Mutating an antibody Fv against the Veg protein

The target is the Veg protein from Eubacteriales: MAVQQADINRVRASVSGQLGNKVMIQLDRGRNRVDIQEGVIKGAYPSVFTILVDDENEKNPPQLLSFSYADVLTRDIRMKLC

The starting Fv is: VH: QVQLQQSGPRLVRPSQTLSLTCAISGDSINKDGRGYSWIRQSPSRGLEWLGRTLYYHRWDNDYAVSVKSRITVNPDTSRNQFTLQLNSVTPEDTALYYCARTDEDGDSDAFDYWGQGTLVTVSS VL: QSALTQPASVSGSPGQSITISCTGTSSDVGSPLLITWYQQHPDKAPKVLLYYYRRRPSGVSSRFSGSKSGNTASLTISGLQAEDQADYHCSSIASGKPLVFGGGTKLTVL

Here is the predicted structure of the unmutated complex.
């Protein structure tokens, strides 16, 4: 089923309402990508949103991940509020 | 070198509109990821973010809830500047006003460049 | 009304270490991960000390360090110097607001 603009707008509104909150994320990139990461929703922009993922080793820099709202609808990223 | 130069009146009467301008050199207001904000500071409330204009393929402006009904931040790409308009001011709007930049695509989400500050008094 | 709480003042003597806290006090700030610290000397604009609670920009002394625990970020200044006397502010992205500052902390170097 094609991703519709109304569904994208709903996801954008939901993400915008959760700025600054913790999320658990799972990247669906194949069988070996079952890892779950904790991050914080940092920004919500017209076409993309960002999540900051801190590293367990404090010497490593945090990672800023960027996704489209469509990635949520296609399940390329799955998110659960903490 | 990025520089932010502020201009505007230092005295505004109650009920009038406070208008300030921030001119940018060494950067472009319409470059992806550039956010330009107005921030004010007073003894009673400390630092207070008011709003911003952000360019990310198109303009995306955002405002603090406390002033959202009275504020407009407008980019001007032809002059590479942006303005603050704050309507219906009261003496509670007396503060030192700064403009400041973020780079949403950069390494940091901090305000890395600030204007010189403009002390605005709202008084009759 | 700030969603971030800082002590109003702290003090220390030259050579000592001091810590300034910044605590999210509401659901608006759910994590200290996005806290930024600024130093502000009198009559000057704030200057970034730390971002993402612990990252130092180029040119900021390693005497400034950051940590977090629970809903609190902490700025630690080691080897306190007279030039460290300033106001210190924290900020964060906050749900519904979208950006907030703490009330600020005046550091006095005795």
């Amino acid at each position: 089923m094609a991703v519709q603009q109304a569904d994208i707008n709903r996801v954008r509104a939901s993400v915008s309402g959760q700025l600054g909150n913790k999320v658990m994320i799972q990247l669906d990139r194949g069988r070996n990508r079952v890892d779950i990461q904790e991050g914080v929703i940092k920004g919500a922009y017209p076409s993309v949103f960002t999540i900051l993922v801190d590293d367990e080793n404090e010497k490593n820099p945090p990672q800023l991940l960027s996704f489209s709202y469509a990635d949520v609808l296609t399940r390329d990223i799955r998110m659960k509020l903490c | 070198q990025v520089q932010l130069q502020q201009s505007g009146p230092r005295l505004v009467r109650p009920s009038q509109t406070l208008s300030l301008t921030c001119a940018i050199s060494g950067d472009s207001i319409n470059k992806d990821g550039r956010g330009y904000s107005w921030i004010r500071q007073s003894p009673s409330r400390g630092l207070e973010w008011l709003g911003r204009t952000l360019y990310y393929h198109r303009w995306d402006n955002d405002y603090a809830v406390s002033v959202k009904s009275r504020i407009t931040v407008n980019p001007d790409t032809s002059r590479n500047q942006f303005t603050l308009q704050l309507n219906s001011v009261t003496p509670e709007d007396t503060a030192l006003y700064y403009c400041a930049r973020t780079d949403e695509d950069g390494d940091s989400d901090a305000f890395d460049y600030w204007g010189q500050g403009t002390l605005v008094t709202v008084s009759s | 009304q700030s969603a971030l709480t800082q002590p109003a003042s702290v003090s220390g003597s030259p050579g000592q270490s001091i810590t300034i806290s910044c605590t999210g006090t509401s659901s608006d700030v759910g994590s200290p991960l996005l806290i930024t610290w600024y130093q502000q000397h009198p009559d000057k604009a704030p200057k970034v000390l730390l971002y993402y609670y612990r990252r130092r920009p180029s040119g900021v002394s390693s005497r400034f360090s950051g940590s977090k625990s629970g809903n609190t970020a902490s700025l630690t200044i080691s080897g306190l110097q007279a030039e460290d006397q300033a106001d210190y502010h924290c900020s964060s992205i906050a749900s519904g607001k979208p950006l907030v500052f703490g009330g600020g902390t005046k550091l006095t170097v005795l």

Antibody residues carry the prefix H: or L:, target residues carry none, and numbering is sequential along each chain. The site spans strands bearing V40, K42 and L52, and loops bearing L19, Y45, P62 and the acidic D54 and E58. The heavy chain meets K42 and Y45, and the light chain covers most of the rest.

All structures and outcomes here come from computation, not from measurements of binding. Each design is compared with the template, the best design so far, and its mutations are kept only if it becomes the new template.

The first design is L:L33I + L:R54T. The leucine rests on V40, L52 and D54, while the arginine forms a salt bridge with D54 and hydrogen-bonds to the backbone of E58 and N60. Predicted binding is weaker. No reliable pose emerges, but losing the arginine's hold on the acidic loop is a plausible cause.

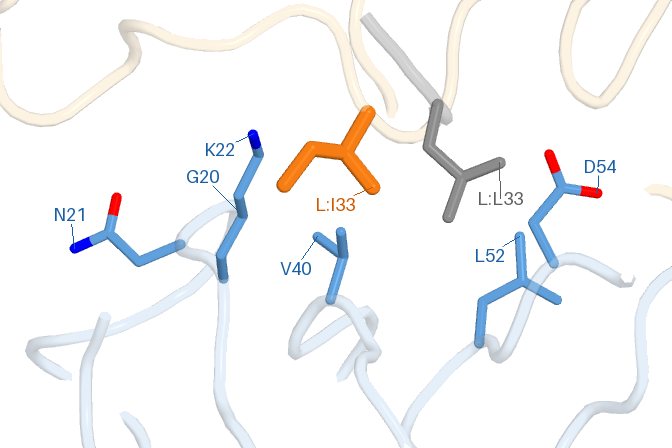
L:L33I is overlaid on the earlier pose near V40, L52 and D54, with the old side chain gray, the new one orange and target residues blue. Here and below, any dashes link polar atoms that lie close in one sampled model; the text counts only contacts that most of the models share.

H:Y56F + L:I93Q changes a tyrosine lying against Y45 and an isoleucine touching L19 and K42. The pair is expected to reduce affinity. The binding geometry is uncertain, and either the missing hydroxyl or a polar amide beside L19 could be responsible.

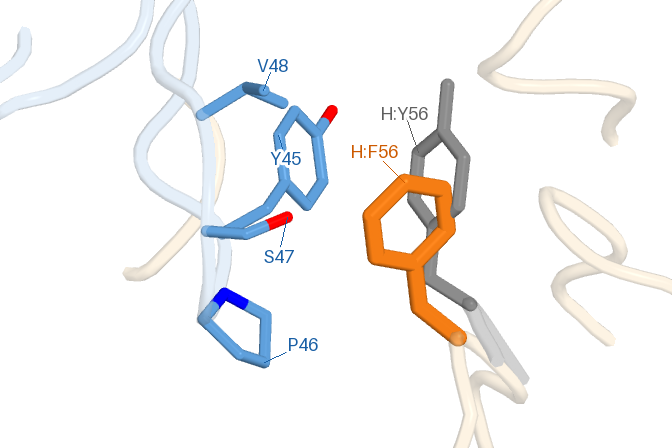
H:Y56F is shown with Y45 and P46.

L:V29N + L:L99Y replaces two residues with no consistent target contact. It scores above the starting Fv and becomes the template. L:N29 packs against N21 and forms a backbone hydrogen bond with K22, while L:Y99 makes no lasting contact. L:R54 gains a salt bridge with E58, although L:Y53 loses its hydrogen bond to D54. The contacts hint at the asparagine, but neither mutation is tested alone.

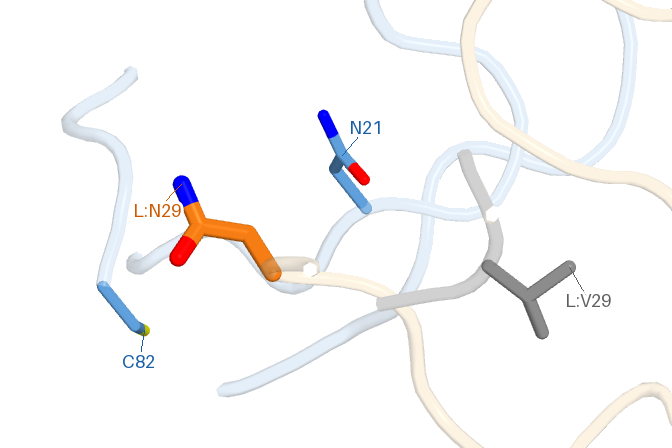
L:V29N is shown near N21 and C82, with the old binder overlaid on the new pose.

L:N29H + L:R54S exchanges that asparagine and the arginine now paired with D54 and E58. Predicted binding is much weaker, and the Fv cannot be placed with confidence. Serine has neither the charge nor the reach of arginine, which may explain the loss, though histidine could also fit poorly beside N21.

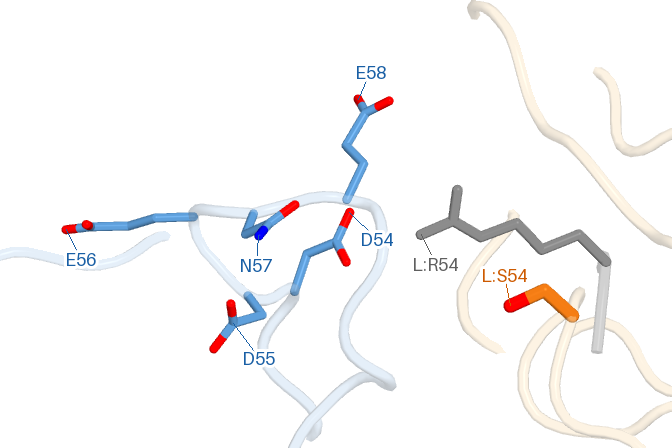
L:R54S is shown with D54, D55 and E58.

In L:R55Q + L:I93V, the outgoing arginine contacts D54, the N60 backbone and P62, and the isoleucine touches L19. The design is predicted to boost binding and becomes the template. L:Q55 lies against P61 and P62, and L:V93 still reaches L19. L:Y53 recovers its hydrogen bond to D54, while L:R54 trades its E58 salt bridge for bonds to the E58 and N60 backbone. One well-placed arginine may be enough for this loop.

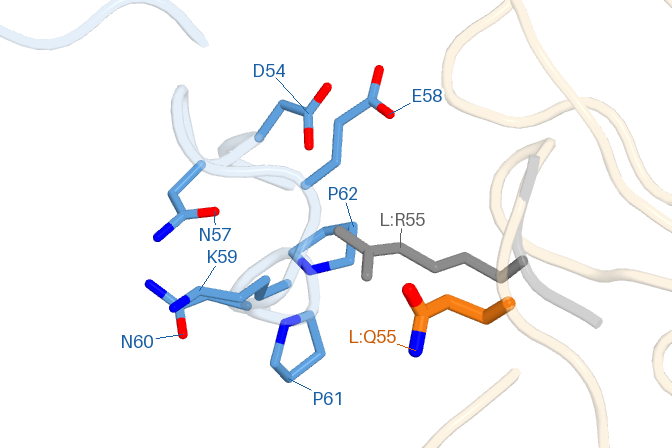
L:R55Q is shown with D54, N60, P61 and P62.

L:N29V + L:Y52M reverts the asparagine, now only grazing G20, and replaces a tyrosine seated on L52 and P62. The result scores far below the template. With no dependable pose, the cause is unclear, although flexible methionine may cover this nonpolar patch less well than a ring.

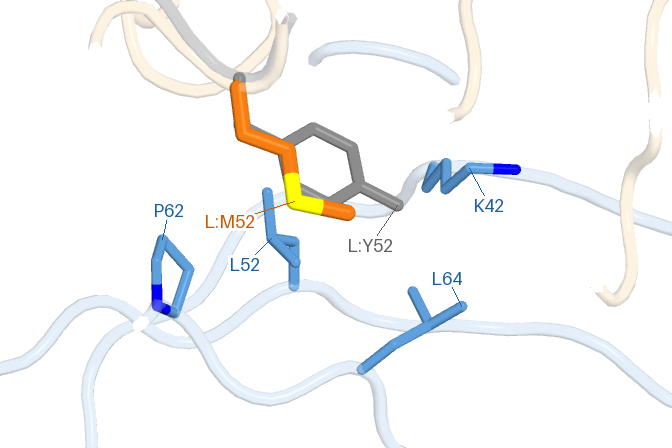
L:Y52M is shown with L52 and P62.

H:R58E + L:L33S reverses the charge of an arginine that touches P46 near the positive R12, and shortens the leucine on V40, L52 and D54. Predicted binding is essentially unchanged, so the template stays. H:E58 keeps the P46 contact, L:S33 only skims V40 and L52, and H:D60 loses a salt bridge with R12. Those losses may offset any relief of charge repulsion.

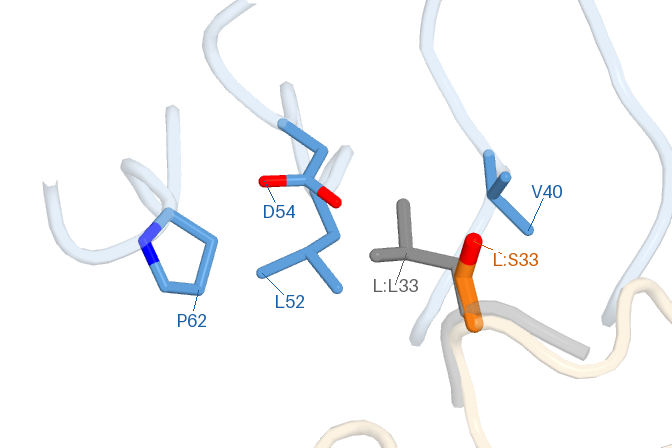
L:L33S is shown with V40, L52 and D54.

L:G30S + L:Y52V alters a glycine lightly touching G20, N21 and K22, together with the tyrosine on L52 and P62. It scores about level with the template and is not kept. Serine remains peripheral, and valine preserves both of the tyrosine's contacts, suggesting that a ring is not essential. H:E104 loses its salt bridge with K42, while backbone hydrogen bonds link CDR-H3 to that lysine.

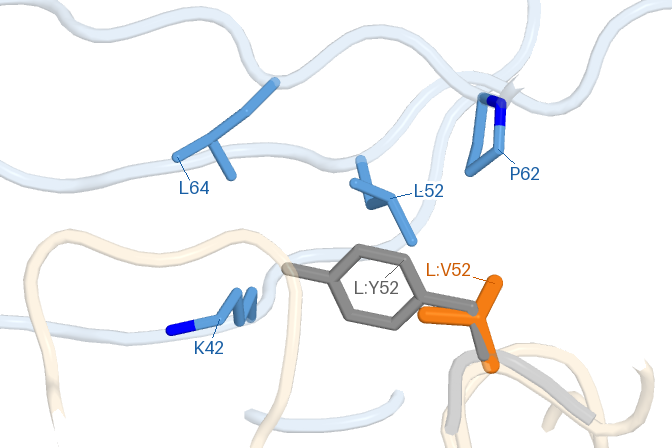
L:Y52V is shown with K42, L52 and P62.

H:L54M changes a single leucine that packs against Y45. It is expected to enhance affinity and is carried into the template. Methionine touches the same residue, so the contacts alone do not explain the gain. Its longer, sulfur-containing side chain may fit the aromatic ring more closely.

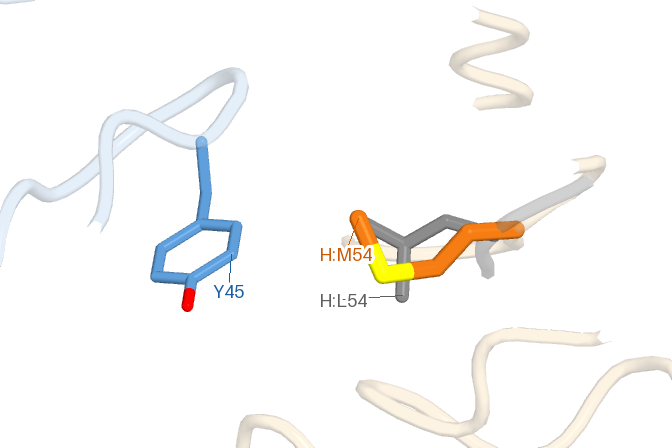
H:L54M is shown with Y45.

H:Y56W enlarges the nearby tyrosine that rests on Y45 and P46. This mutation is predicted to diminish binding. Tryptophan keeps both contacts and reaches V48, but H:H57 no longer packs against S47. The larger ring may disturb the seating of CDR-H2 at a cost greater than the added contact repays.

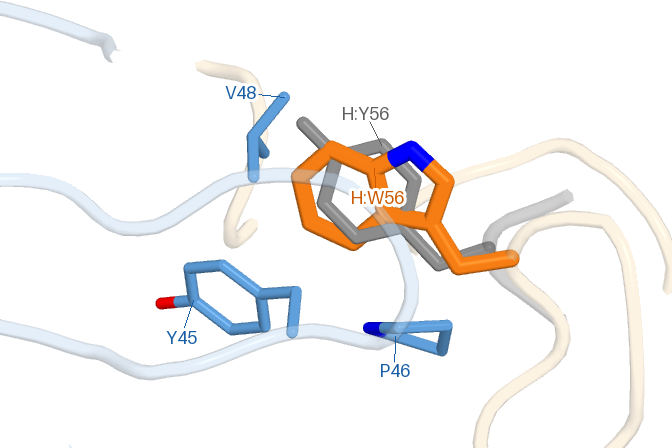
H:Y56W is shown with Y45, P46 and V48.

L:Y52M + L:V93T replaces the tyrosine on K42, L52 and P62 and the valine on L19. Predicted binding is far weaker, with no trustworthy pose. Both designs containing L:Y52M fall sharply, which casts suspicion on methionine, but threonine also brings a hydroxyl to a nonpolar contact.

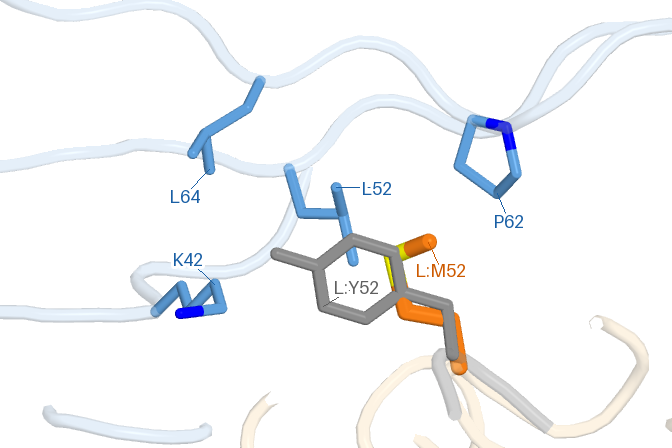
L:Y52M is shown with K42, L52, P62 and L64.

L:L33N + L:L34V changes adjacent leucines that share V40 and L52, the first also touching D54 and the second K42. The design scores far below the template, and its placement is unresolved. Because serine was tolerated in place of L:L33, shortening L:L34 seems the likelier cause, though asparagine may contribute.

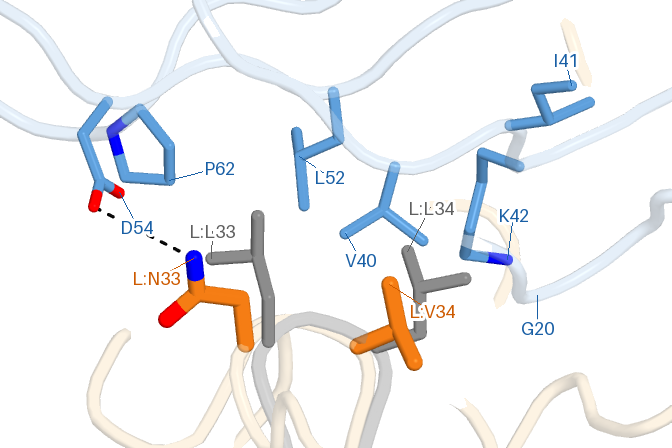
L:L33N + L:L34V is shown with V40, K42, L52 and D54.

L:S31N + L:A94V enlarges two residues at the margin: the serine brushes G20, K22 and V40, and the alanine brushes L19. The pair is expected to reduce affinity. Yet L:N31 packs against V40, L:V94 meets L19 and G20, and H:D109 gains a salt bridge with K42. The heavy chain loses its H:H57 packing with S47 and its H:D60 salt bridge with R12, so the added bulk may shift the whole Fv.

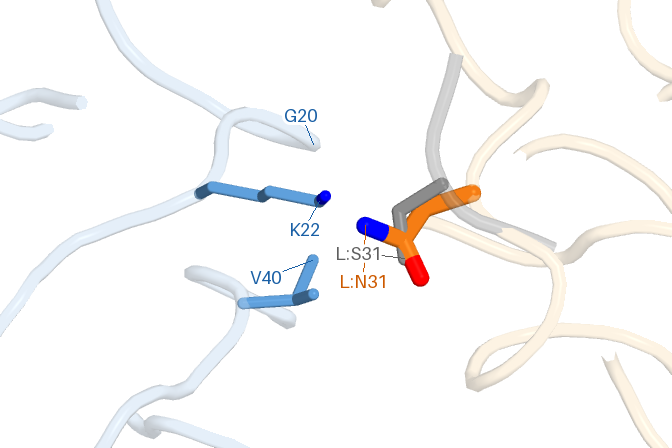
L:S31N is shown with G20, K22 and V40.

L:R54P + L:V93Q replaces the arginine engaging D54, E58, N60 and P62, and the valine on L19. It is predicted to diminish binding greatly, and no convincing complex results. Proline cannot supply the arginine's salt bridge or hydrogen bonds, and glutamine probably suits L19 poorly.

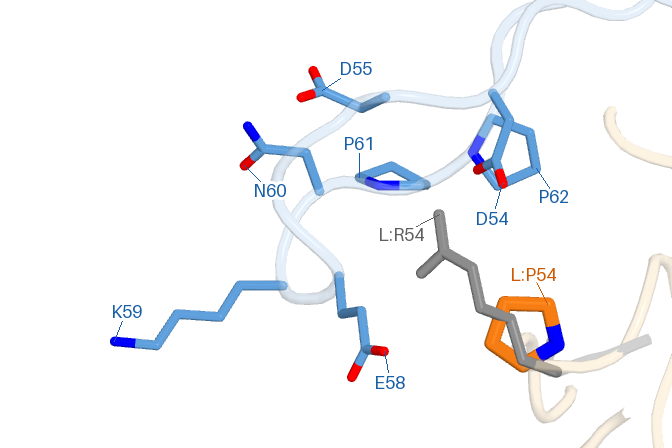
L:R54P is shown with D54, E58, N60 and P62.

H:D109S + L:L34E changes an aspartate beside K42 and the leucine spanning V40, K42 and L52. Predicted binding is much weaker. No pose is reliable, but burying a carboxylate against V40 and L52 would probably be costly even with a lysine nearby. Removing the aspartate may add to the loss.

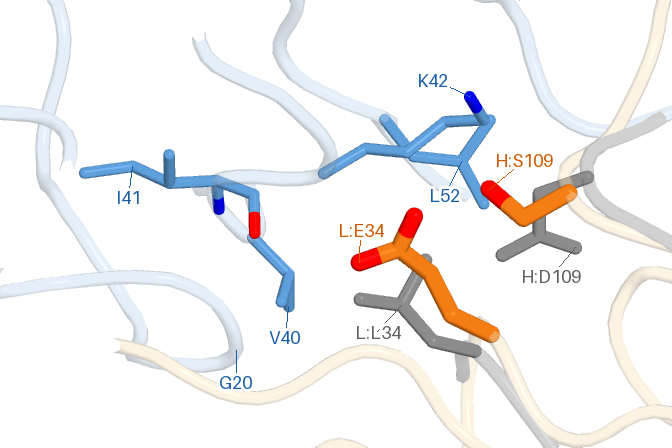
H:D109S + L:L34E is overlaid on the earlier pose near V40, K42 and L52.

H:H57S + L:L33S replaces a histidine that packs against and hydrogen-bonds to S47, and the leucine on V40, L52 and D54. The design scores above the template and succeeds it. Both serines make only glancing contact, but H:D109 gains a salt bridge with K42, and L:N29 regains N21 and the K22 backbone. Smaller side chains may let the surrounding loops settle. Since L:L33S brought no gain alongside H:R58E, the accompanying mutation appears to matter.

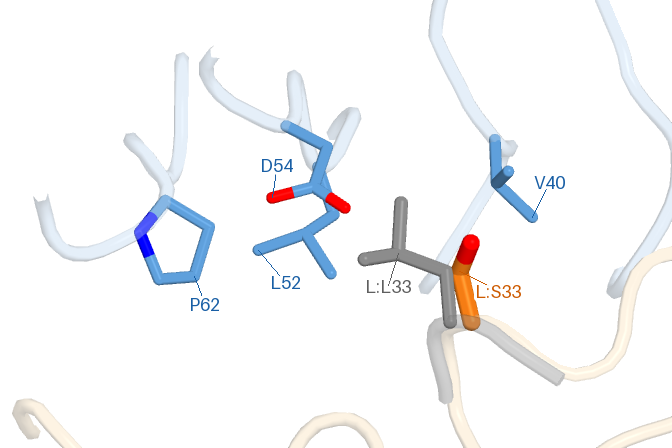
L:L33S is shown with V40, L52, D54 and P62.

L:D28N + L:Q55Y changes an aspartate without persistent target contact and the glutamine on P61 and P62. Predicted binding stays about the same, and the template is retained. L:N28 remains unengaged. L:Y55 touches P62 and hydrogen-bonds to D54, but L:Y53 loses its bond to D54 and L:R54 its bond to N60, apparently an even exchange.

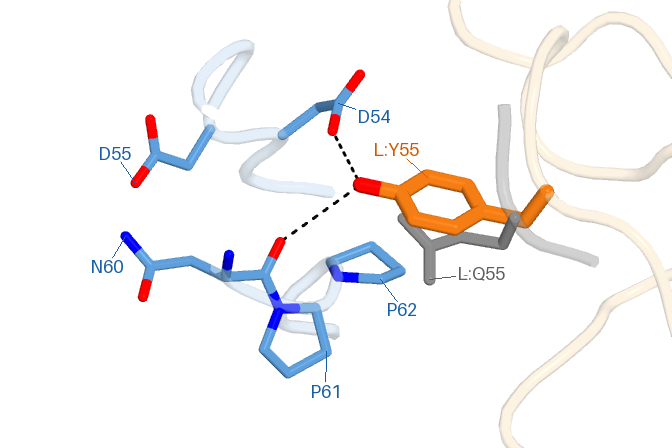
L:Q55Y is shown with D54, N60, P61 and P62.

The best design overall carries H:L54M + H:H57S + L:V29N + L:L33S + L:R55Q + L:I93V + L:L99Y. It scores far above the starting Fv, and its interface is predicted with moderate confidence.

Its sequence is: VH: QVQLQQSGPRLVRPSQTLSLTCAISGDSINKDGRGYSWIRQSPSRGLEWLGRTMYYSRWDNDYAVSVKSRITVNPDTSRNQFTLQLNSVTPEDTALYYCARTDEDGDSDAFDYWGQGTLVTVSS VL: QSALTQPASVSGSPGQSITISCTGTSSDNGSPSLITWYQQHPDKAPKVLLYYYRQRPSGVSSRFSGSKSGNTASLTISGLQAEDQADYHCSSVASGKPYVFGGGTKLTVL

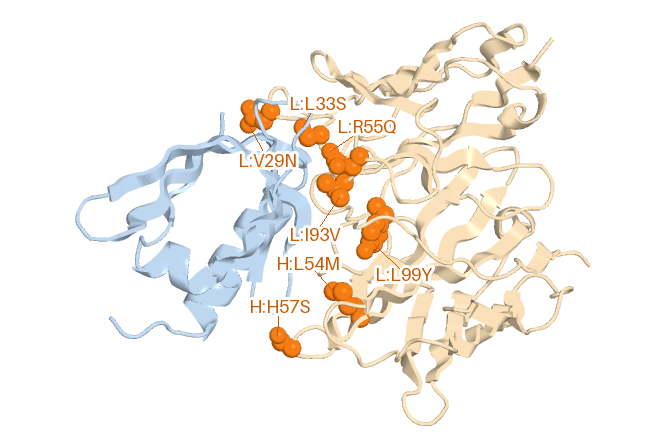
The final complex is shown with the target pale blue, the binder pale orange and the mutated side chains as orange spheres.

Against this target, the predictions favor a nonpolar center bordered by charged and polar contacts. The center uses L:L34 on V40 and L52, tyrosine or valine at L:52 against L52 and P62, and valine or isoleucine at L:93 against L19. L:R54 holds the acidic loop with help from L:Y53, while L:N29 pairs with the K22 backbone. In the heavy chain, H:E104 and H:D109 complement K42, H:D60 complements R12, and H:M54 and H:Y56 cover Y45.

The predictions disfavor tryptophan at H:56. With less certainty, because the mutations come in pairs, they also argue against removing L:R54, shortening or charging L:L34, placing methionine at L:52 or a polar residue at L:93, and enlarging L:S31 and L:A94 together. At H:57 and L:33, small side chains appear to suffice.